Designing an antibody Fv against ribosomal silencing factor RsfS

Target, RsfS from a Deltaproteobacteria bacterium: MAPSRGREIREDKGVSLEKSLLVARLMQDKKAQDVVVLDLRELASFTDYFVICTGRSDRQVQAIAEHLEMELRALTFRPTAVEGLGAARWVLMDLGDVVVHIFQKEVREFYDLEGLWSDAPRLDLPPEFQSAGVEEEEDIGTEST

Starting heavy (HC) and light (LC) chains, each numbered sequentially: VH: EVQLVESGGGLIQPGGSLRLSCAASGLTISDHNMHWVRQAPGKGLEWVSVLAKSGSASYADSVKGRFTISRNNSKNTLYLQMNSLRAEDTAIYYCARQRHLPLDSWGQGTLVTVSS VL: DIQMTQSPSSVSASVGDRVTITCRASQGFEFNLAWYQQKPGKAPQLLIYAGDKRASGVPPRFSGSGSGTDFTLTITSLQPEDFASYYCQQDNMNFSATFGGGTKVEIK

Modelled complex:
């Protein structure tokens, strides 16, 4: 009787969780907006987590994707697939146990993966991952708008 | 209850124009991505166009430049303006609502026949 | 764009049979794949979404599965109302969608 994924999470041996949090931090390095981690372990068999973010332009989406690919390769987390990098409207990186989604805002709203997976728990991210930093960078100070 | 009702189909000669309508009840069209999907007689489903809730539109290559998707929010109605019609455009045209990813609500379709 | 290859194009079966329909995509996003049922003379209806989730009111004899680029719809005990055409569908990443060619399930 081997423990399930739930036991691995309780033992805090979640390599997939650590990989998800690493991806979220790397997204923040490139000023990604609205970073979300969805826990799919009880809802899907094809992956454990989605990590979703928004880039403000095709250039920023590409920059986020390239940053992730470079840093993850250095840590031996090579993607098994990368889709959509050319147009950079929606970049998907399949890491097996984690699937990364980098959207332009309109595309994120169009596909609404968060609605499709609305039963998936959202992970509480540390305060530095919440959108406040990205929104404050977009806001050139309250006095200079 | 969601209902989508297409109209405006009919017989038209090649090169002609038609405008299809899709009247919605039980949903607000501007809150959703709305699609046109067609089915030629005896054939499979072919995606035609989407109007995103944001107002952006996308088209299949086979209709790009000839068809225009639009909506009138006050009438809660989706439209497909079809110009330069060809025999290959003969089909039943369905409108469909995308709630998240799938097309979860479909109309019953309106037949467009392009024939001389 | 994603290309979808659906097989078989038709299958003859009897009430009570197990029917398997496959769909191969040129790109694999299991969370994007949907299956639709279309009865003769009727509009399509959503059957399965996100690869394996049944739409509201769909009986448990319908199941979806698959990974990567290969997806399967299974009917485990065919009923008279299941004689219909079935289509898979996956979104393209550029606001478009692609349907498979369809599978007609007929009475043997």
């Amino acid at each position: 009787m081997a423990p399930s994924r739930g036991r691995e999470i309780r033992e805090d041996k979640g390599v997939s969780l650590e990989k998800s949090l690493l991806v979220a931090r790397l997204m923040q390095d490139k000023k990604a907006q609205d970073v979300v981690v969805l826990d799919l372990r009880e809802l899907a068999s094809f992956t454990d987590y989605f990590v979703i973010c928004t880039g403000r332009s095709d250039r920023q989406v590409q920059a986020i994707a390239e940053h992730l690919e470079m840093e993850l390769r250095a840590l031996t987390f090579r993607p098994t697939a990368v889709e959509g990098l050319g147009a950079a409207r929606w970049v998907l990186m399949d890491l097996g146990d984690v699937v990364v989604h980098i959207f332009q805002k309109e595309v994120r709203e169009f596909y609404d993966l968060e609605g499709l997976w609305s039963d998936a728990p959202r992970l509480d991210l540390p305060p530095e991952f919440q959108s406040a930093g990205v929104e404050e960078e977009e806001d050139i100070g309250t006095e200079s708008t | 209850e969601v209902q989508l009702v297409e109209s405006g189909g009919g017989l038209i000669q090649p090169g002609g124009s038609l405008r299809l309508s899709c009247a919605a009840s039980g949903l607000t069209i501007s809150d959703h991505n709305m699609h046109w999907v067609r089915q030629a007689p005896g054939k499979g489903l072919e995606w035609v166009s989407v109007l995103a809730k944001s107002g952006s539109a996308s088209y299949a290559d086979s209709v790009k430049g000839r068809f225009t998707i639009s909506r009138n929010n006050s009438k809660n109605t989706l439209y497909l303006q079809m110009n330069s019609l060809r025999a290959e455009d003969t089909a039943i045209y369905y409108c469909a609502r995308q709630r998240h990813l799938p097309l979860d609500s479909w109309g019953q379709g309106t037949l467009v026949t392009v024939s001389s | 764009d994603i290309q979808m290859t659906q097989s078989p194009s038709s299958v003859s079966a009897s009430v009570g049979d197990r029917v398997t329909i496959t769909c191969r995509a040129s790109q694999g996003f299991e969370f994007n794949l949907a299956w639709y049922q279309q009865k003769p003379g009727k509009a399509p209806q959503l059957l399965i979404y996100a690869g394996d989730k049944r739409a509201s009111g769909v009986p448990p004899r319908f199941s979806g599965s698959g990974s990567g680029t290969d997806f399967t719809l299974t009917i485990t005990s065919l009923q008279p109302e299941d004689f219909a055409s079935y289509y898979c569908q996956q979104d393209n990443m550029n606001f478009s969608a692609t349907f498979g060619g369809g599978t007609k399930v007929e009475i043997k």

All structures and binding outcomes here are computer predictions, not measurements.

Should we expect LC F95K to leave binding intact, or change it? Change it, much for the worse, by prediction. In CDR-L3, F95 packs against target E106, V107, F110 and Y111, and its backbone hydrogen-bonds to Y111. The mutant yields no reliable bound structure, but a flexible, charged lysine probably cannot replace a ring on this largely hydrophobic patch.

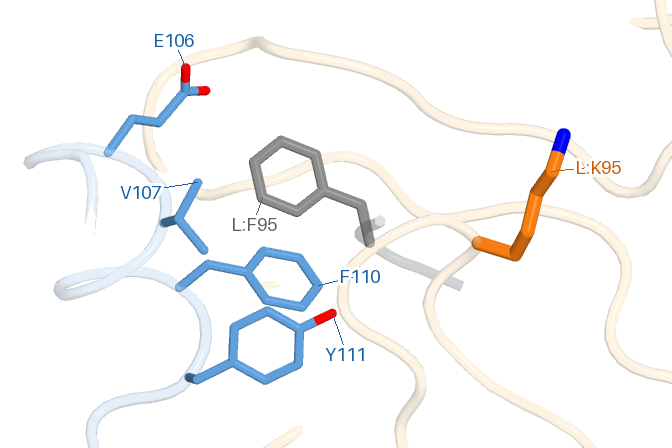
LC F95K overlaid on the baseline pose near target E106, V107, F110 and Y111, with the old side chain gray, the new one orange and target residues blue. The close-ups each come from a single predicted structure, whose polar contacts are dashed; a bond that most other predictions lack is treated as absent in the text.

Would LC Y49S be a gain or a loss? Neither, in the model. This framework tyrosine rests against target L116, which serine only grazes, and HC Q98 loses its hydrogen bond to the target F110 backbone. The ring appears dispensable, so the baseline stays.

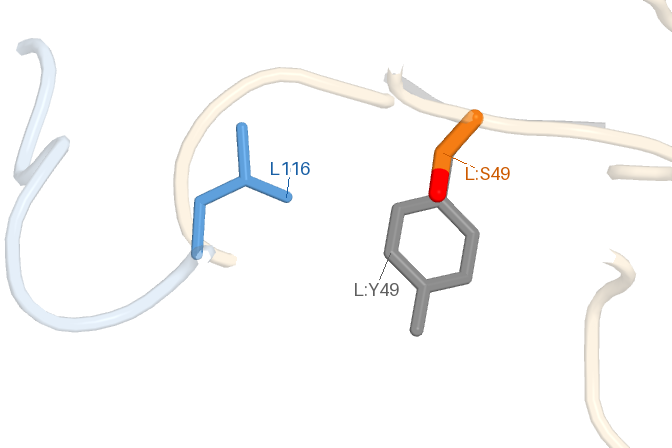
LC Y49S beside target L116.

Does the LC S96P mutant bind less well than the baseline? Yes, it is predicted to bind far less well. S96 hardly reaches target Y111, so its contacts do not explain this, and the mutant cannot be placed with confidence. Proline may distort CDR-L3 right beside F95.

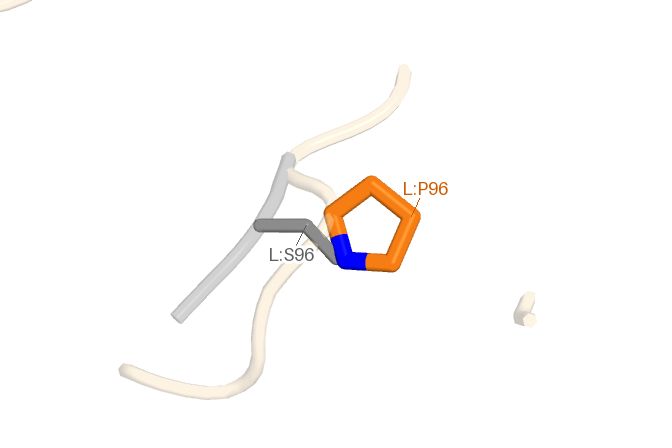
LC S96P overlaid on the baseline pose, with no target residue near enough to draw.

How does HC S56H affect affinity? It has no discernible predicted effect. The CDR-H2 serine hydrogen-bonds to target E106, whereas histidine makes no lasting contact. HC S54 also lets go of E106, and LC F95 stops packing on target Y111. A new backbone hydrogen bond from LC N94 to Y111 may compensate. The mutation is not kept.

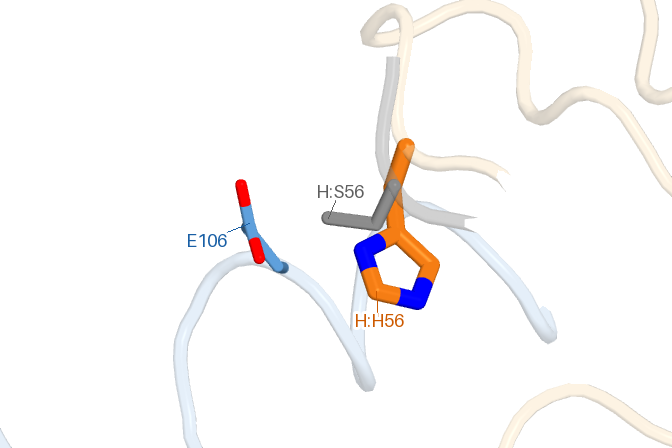
HC S56H beside target E106.

What happens to binding in the HC N33D mutant? It likely goes down. In CDR-H1, N33 lies against target F110 and hydrogen-bonds to its backbone. No dependable pose emerges with aspartate, which is similar in size but charged, and presumably cannot donate the hydrogen bond that the amide can.

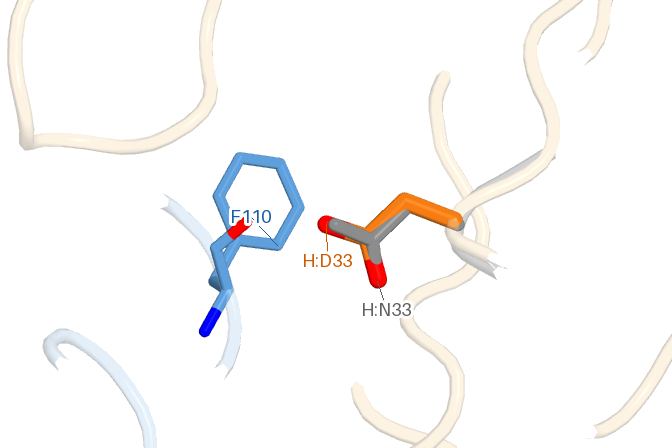
HC N33D overlaid on the baseline pose near target F110.

Is binding diminished in the HC H100R mutant? Yes, predicted binding is greatly diminished. This CDR-H3 histidine hydrogen-bonds to target D112 and packs against G115 and L116. Arginine might seem a natural partner for aspartate, yet the model finds no convincing complex. Its long, charged side chain may fit poorly where a compact ring sits.

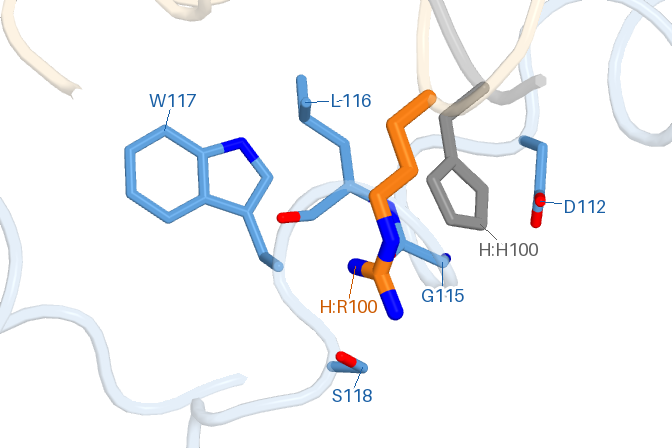
HC H100R overlaid on the baseline pose near target D112, G115, L116, W117 and S118.

Should we expect LC Q27N to leave binding intact, or change it? Leave it intact, the prediction says. Both amides merely brush target E83 from CDR-L1, so shortening the side chain seems to matter little. The baseline keeps glutamine.

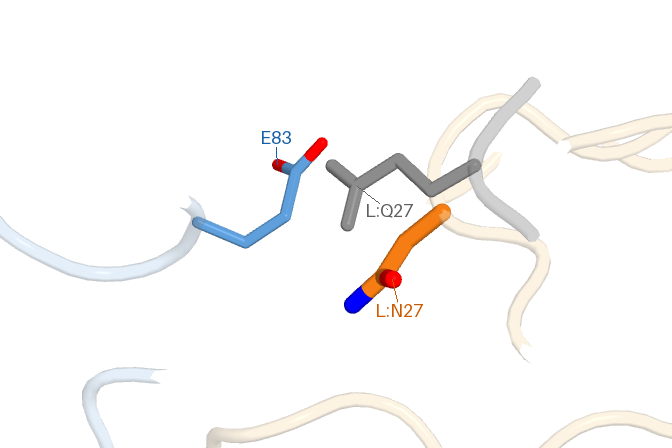
LC Q27N beside target E83.

Would HC N33W be a gain or a loss? A large predicted loss, with no trustworthy pose. Tryptophan probably crowds target F110 and gives up asparagine's hydrogen bond to that backbone. Together with the aspartate result, this suggests the site needs a small, neutral hydrogen-bond donor.

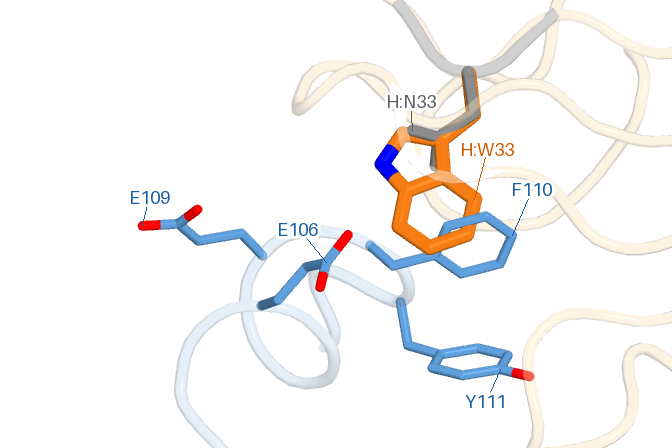
HC N33W overlaid on the baseline pose near target E106, E109, F110 and Y111.

Does the LC F29H mutant bind less well than the baseline? No, about as well in the model. Either ring packs against target L92, so this CDR-L1 position seems to tolerate polarity. Elsewhere, a backbone hydrogen bond to target Y111 passes from LC N92 to LC N94, HC Q98 loses its bond to target F110, and LC A50 leaves target L116. The baseline is unchanged.

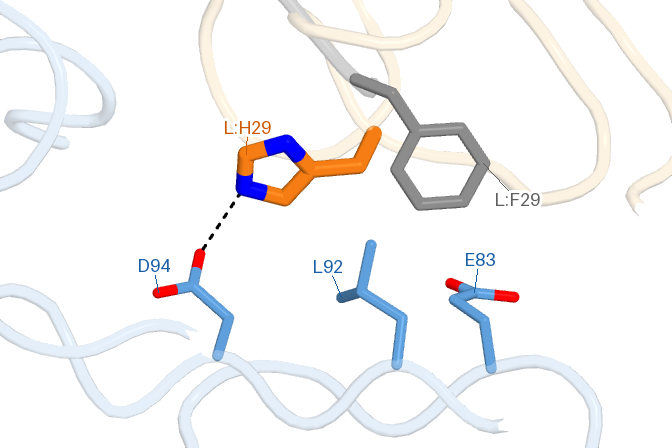
LC F29H near target E83, L92 and D94.

How does LC N94L affect affinity? Predicted affinity falls sharply. N94 only skims target R89 and Y111, and the mutant has no credible pose, so the contacts offer little explanation. Asparagine may support a CDR-L3 backbone shape that leucine disfavors.

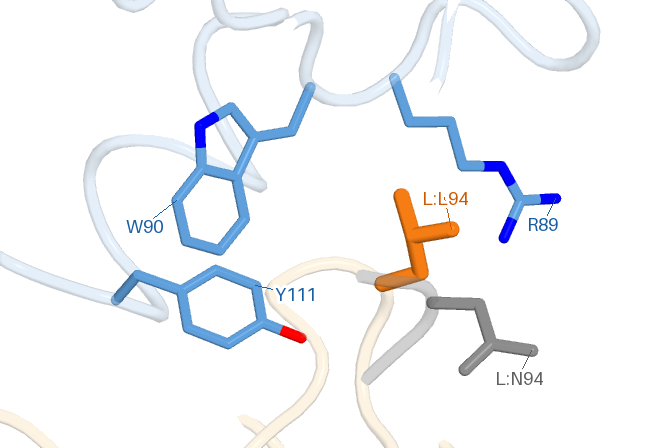
LC N94L overlaid on the baseline pose near target R89, W90 and Y111.

What happens to binding in the LC N32L mutant? It likely goes up, by a wide margin. In CDR-L1, asparagine scarcely meets target W90, while leucine packs against it, plausibly because a nonpolar side chain better suits the indole ring. New hydrogen bonds join HC H100 to the target D112 backbone, LC D52 to target S45, and LC D91 to target Y111. These changes apparently outweigh the loss of HC Q98's bond to target F110 and of packing by HC S54 and LC A50. This mutant becomes the baseline.

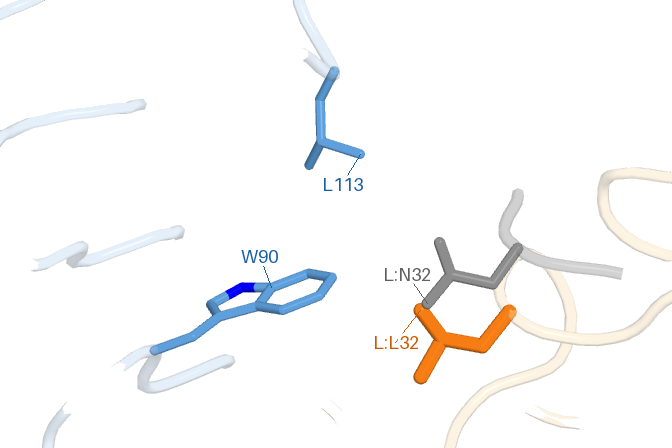
LC N32L near target W90 and L113.

Is binding diminished when HC H100F is added? No, it is predicted to be about the same. Phenylalanine keeps the packing on target L116 but gives up histidine's hydrogen bonds to D112, and the pose shifts. HC K53 now forms a salt bridge with target D112, and LC F29 and E30 gain contacts with target W90 and E83, respectively, while HC S54 and S56 lose their bonds to target E106. Set against arginine, this hints that a ring matters more here than positive charge. Histidine stays.

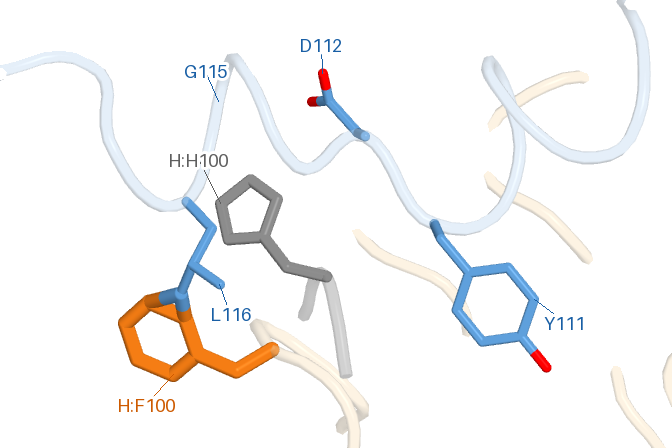
HC H100F near target Y111, D112, G115 and L116.

Should we expect HC S56T to leave binding intact, or change it? Change it, for the better, by prediction. Threonine preserves the hydrogen bond to target E106, and HC S54 regains its packing there. Since histidine drops that bond at no evident cost, the gain may come from the added methyl group steadying CDR-H2. The mutation joins the baseline.

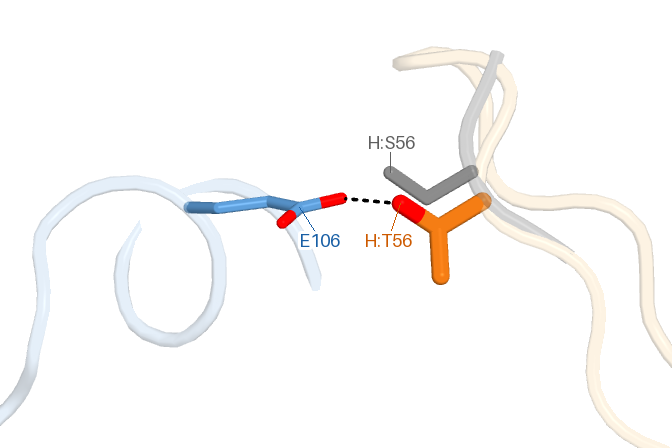
HC S56T beside target E106.

Would LC D91A be a gain or a loss? A predicted gain. The CDR-L3 aspartate hydrogen-bonds to target Y111 and packs against it, while alanine makes only glancing contact. However, HC Q98 recovers its bond to the target F110 backbone, and the LC N92 backbone bonds to Y111 again, though HC L101 and LC Q27 lose packing on target L113 and E83, respectively. Burying the carboxylate may cost more than its hydrogen bond repays. Alanine is kept.

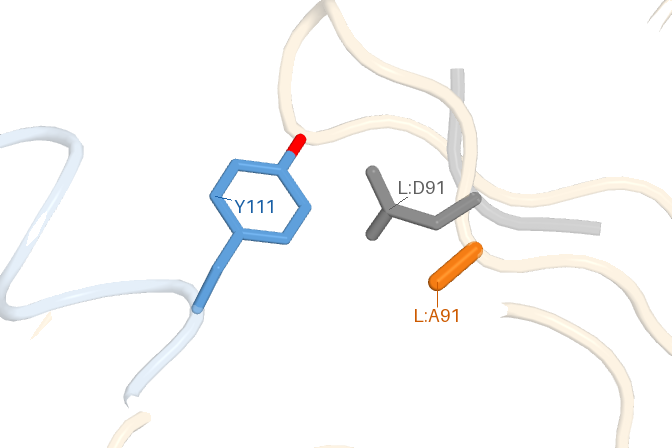
LC D91A beside target Y111.

The best design overall carries LC N32L/D91A and HC S56T, and is predicted to bind far better than the start, with a confidently modelled interface: VH: EVQLVESGGGLIQPGGSLRLSCAASGLTISDHNMHWVRQAPGKGLEWVSVLAKSGTASYADSVKGRFTISRNNSKNTLYLQMNSLRAEDTAIYYCARQRHLPLDSWGQGTLVTVSS VL: DIQMTQSPSSVSASVGDRVTITCRASQGFEFLLAWYQQKPGKAPQLLIYAGDKRASGVPPRFSGSGSGTDFTLTITSLQPEDFASYYCQQANMNFSATFGGGTKVEIK

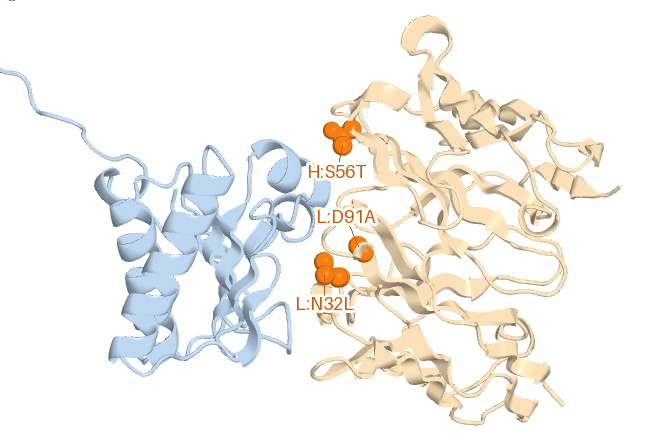
The final complex, with the target pale blue, the binder pale orange and the mutated side chains as orange spheres.

What does this target want from a binder? The predictions favor nonpolar cover for its aromatic residues, backed by neutral hydrogen bonds. Around target F110 and Y111, that means a ring at LC 95, asparagine at HC 33, alanine over aspartate at LC 91, and backbone bonds from CDR-L3. At target W90, they favor leucine at LC 32, beside LC F31, which is untested but lies against a broad patch including target F46, F50, W90 and W117. Threonine is preferred at HC 56, facing target E106, and a ring at HC 100, by target L116.

LC 27, 29 and 49 tolerate the changes tried. The predictions argue against lysine at LC 95, arginine at HC 100, and charge or bulk at HC 33. They also disfavor leucine at LC 94 and proline at LC 96, even though the original residues there make little contact with the target.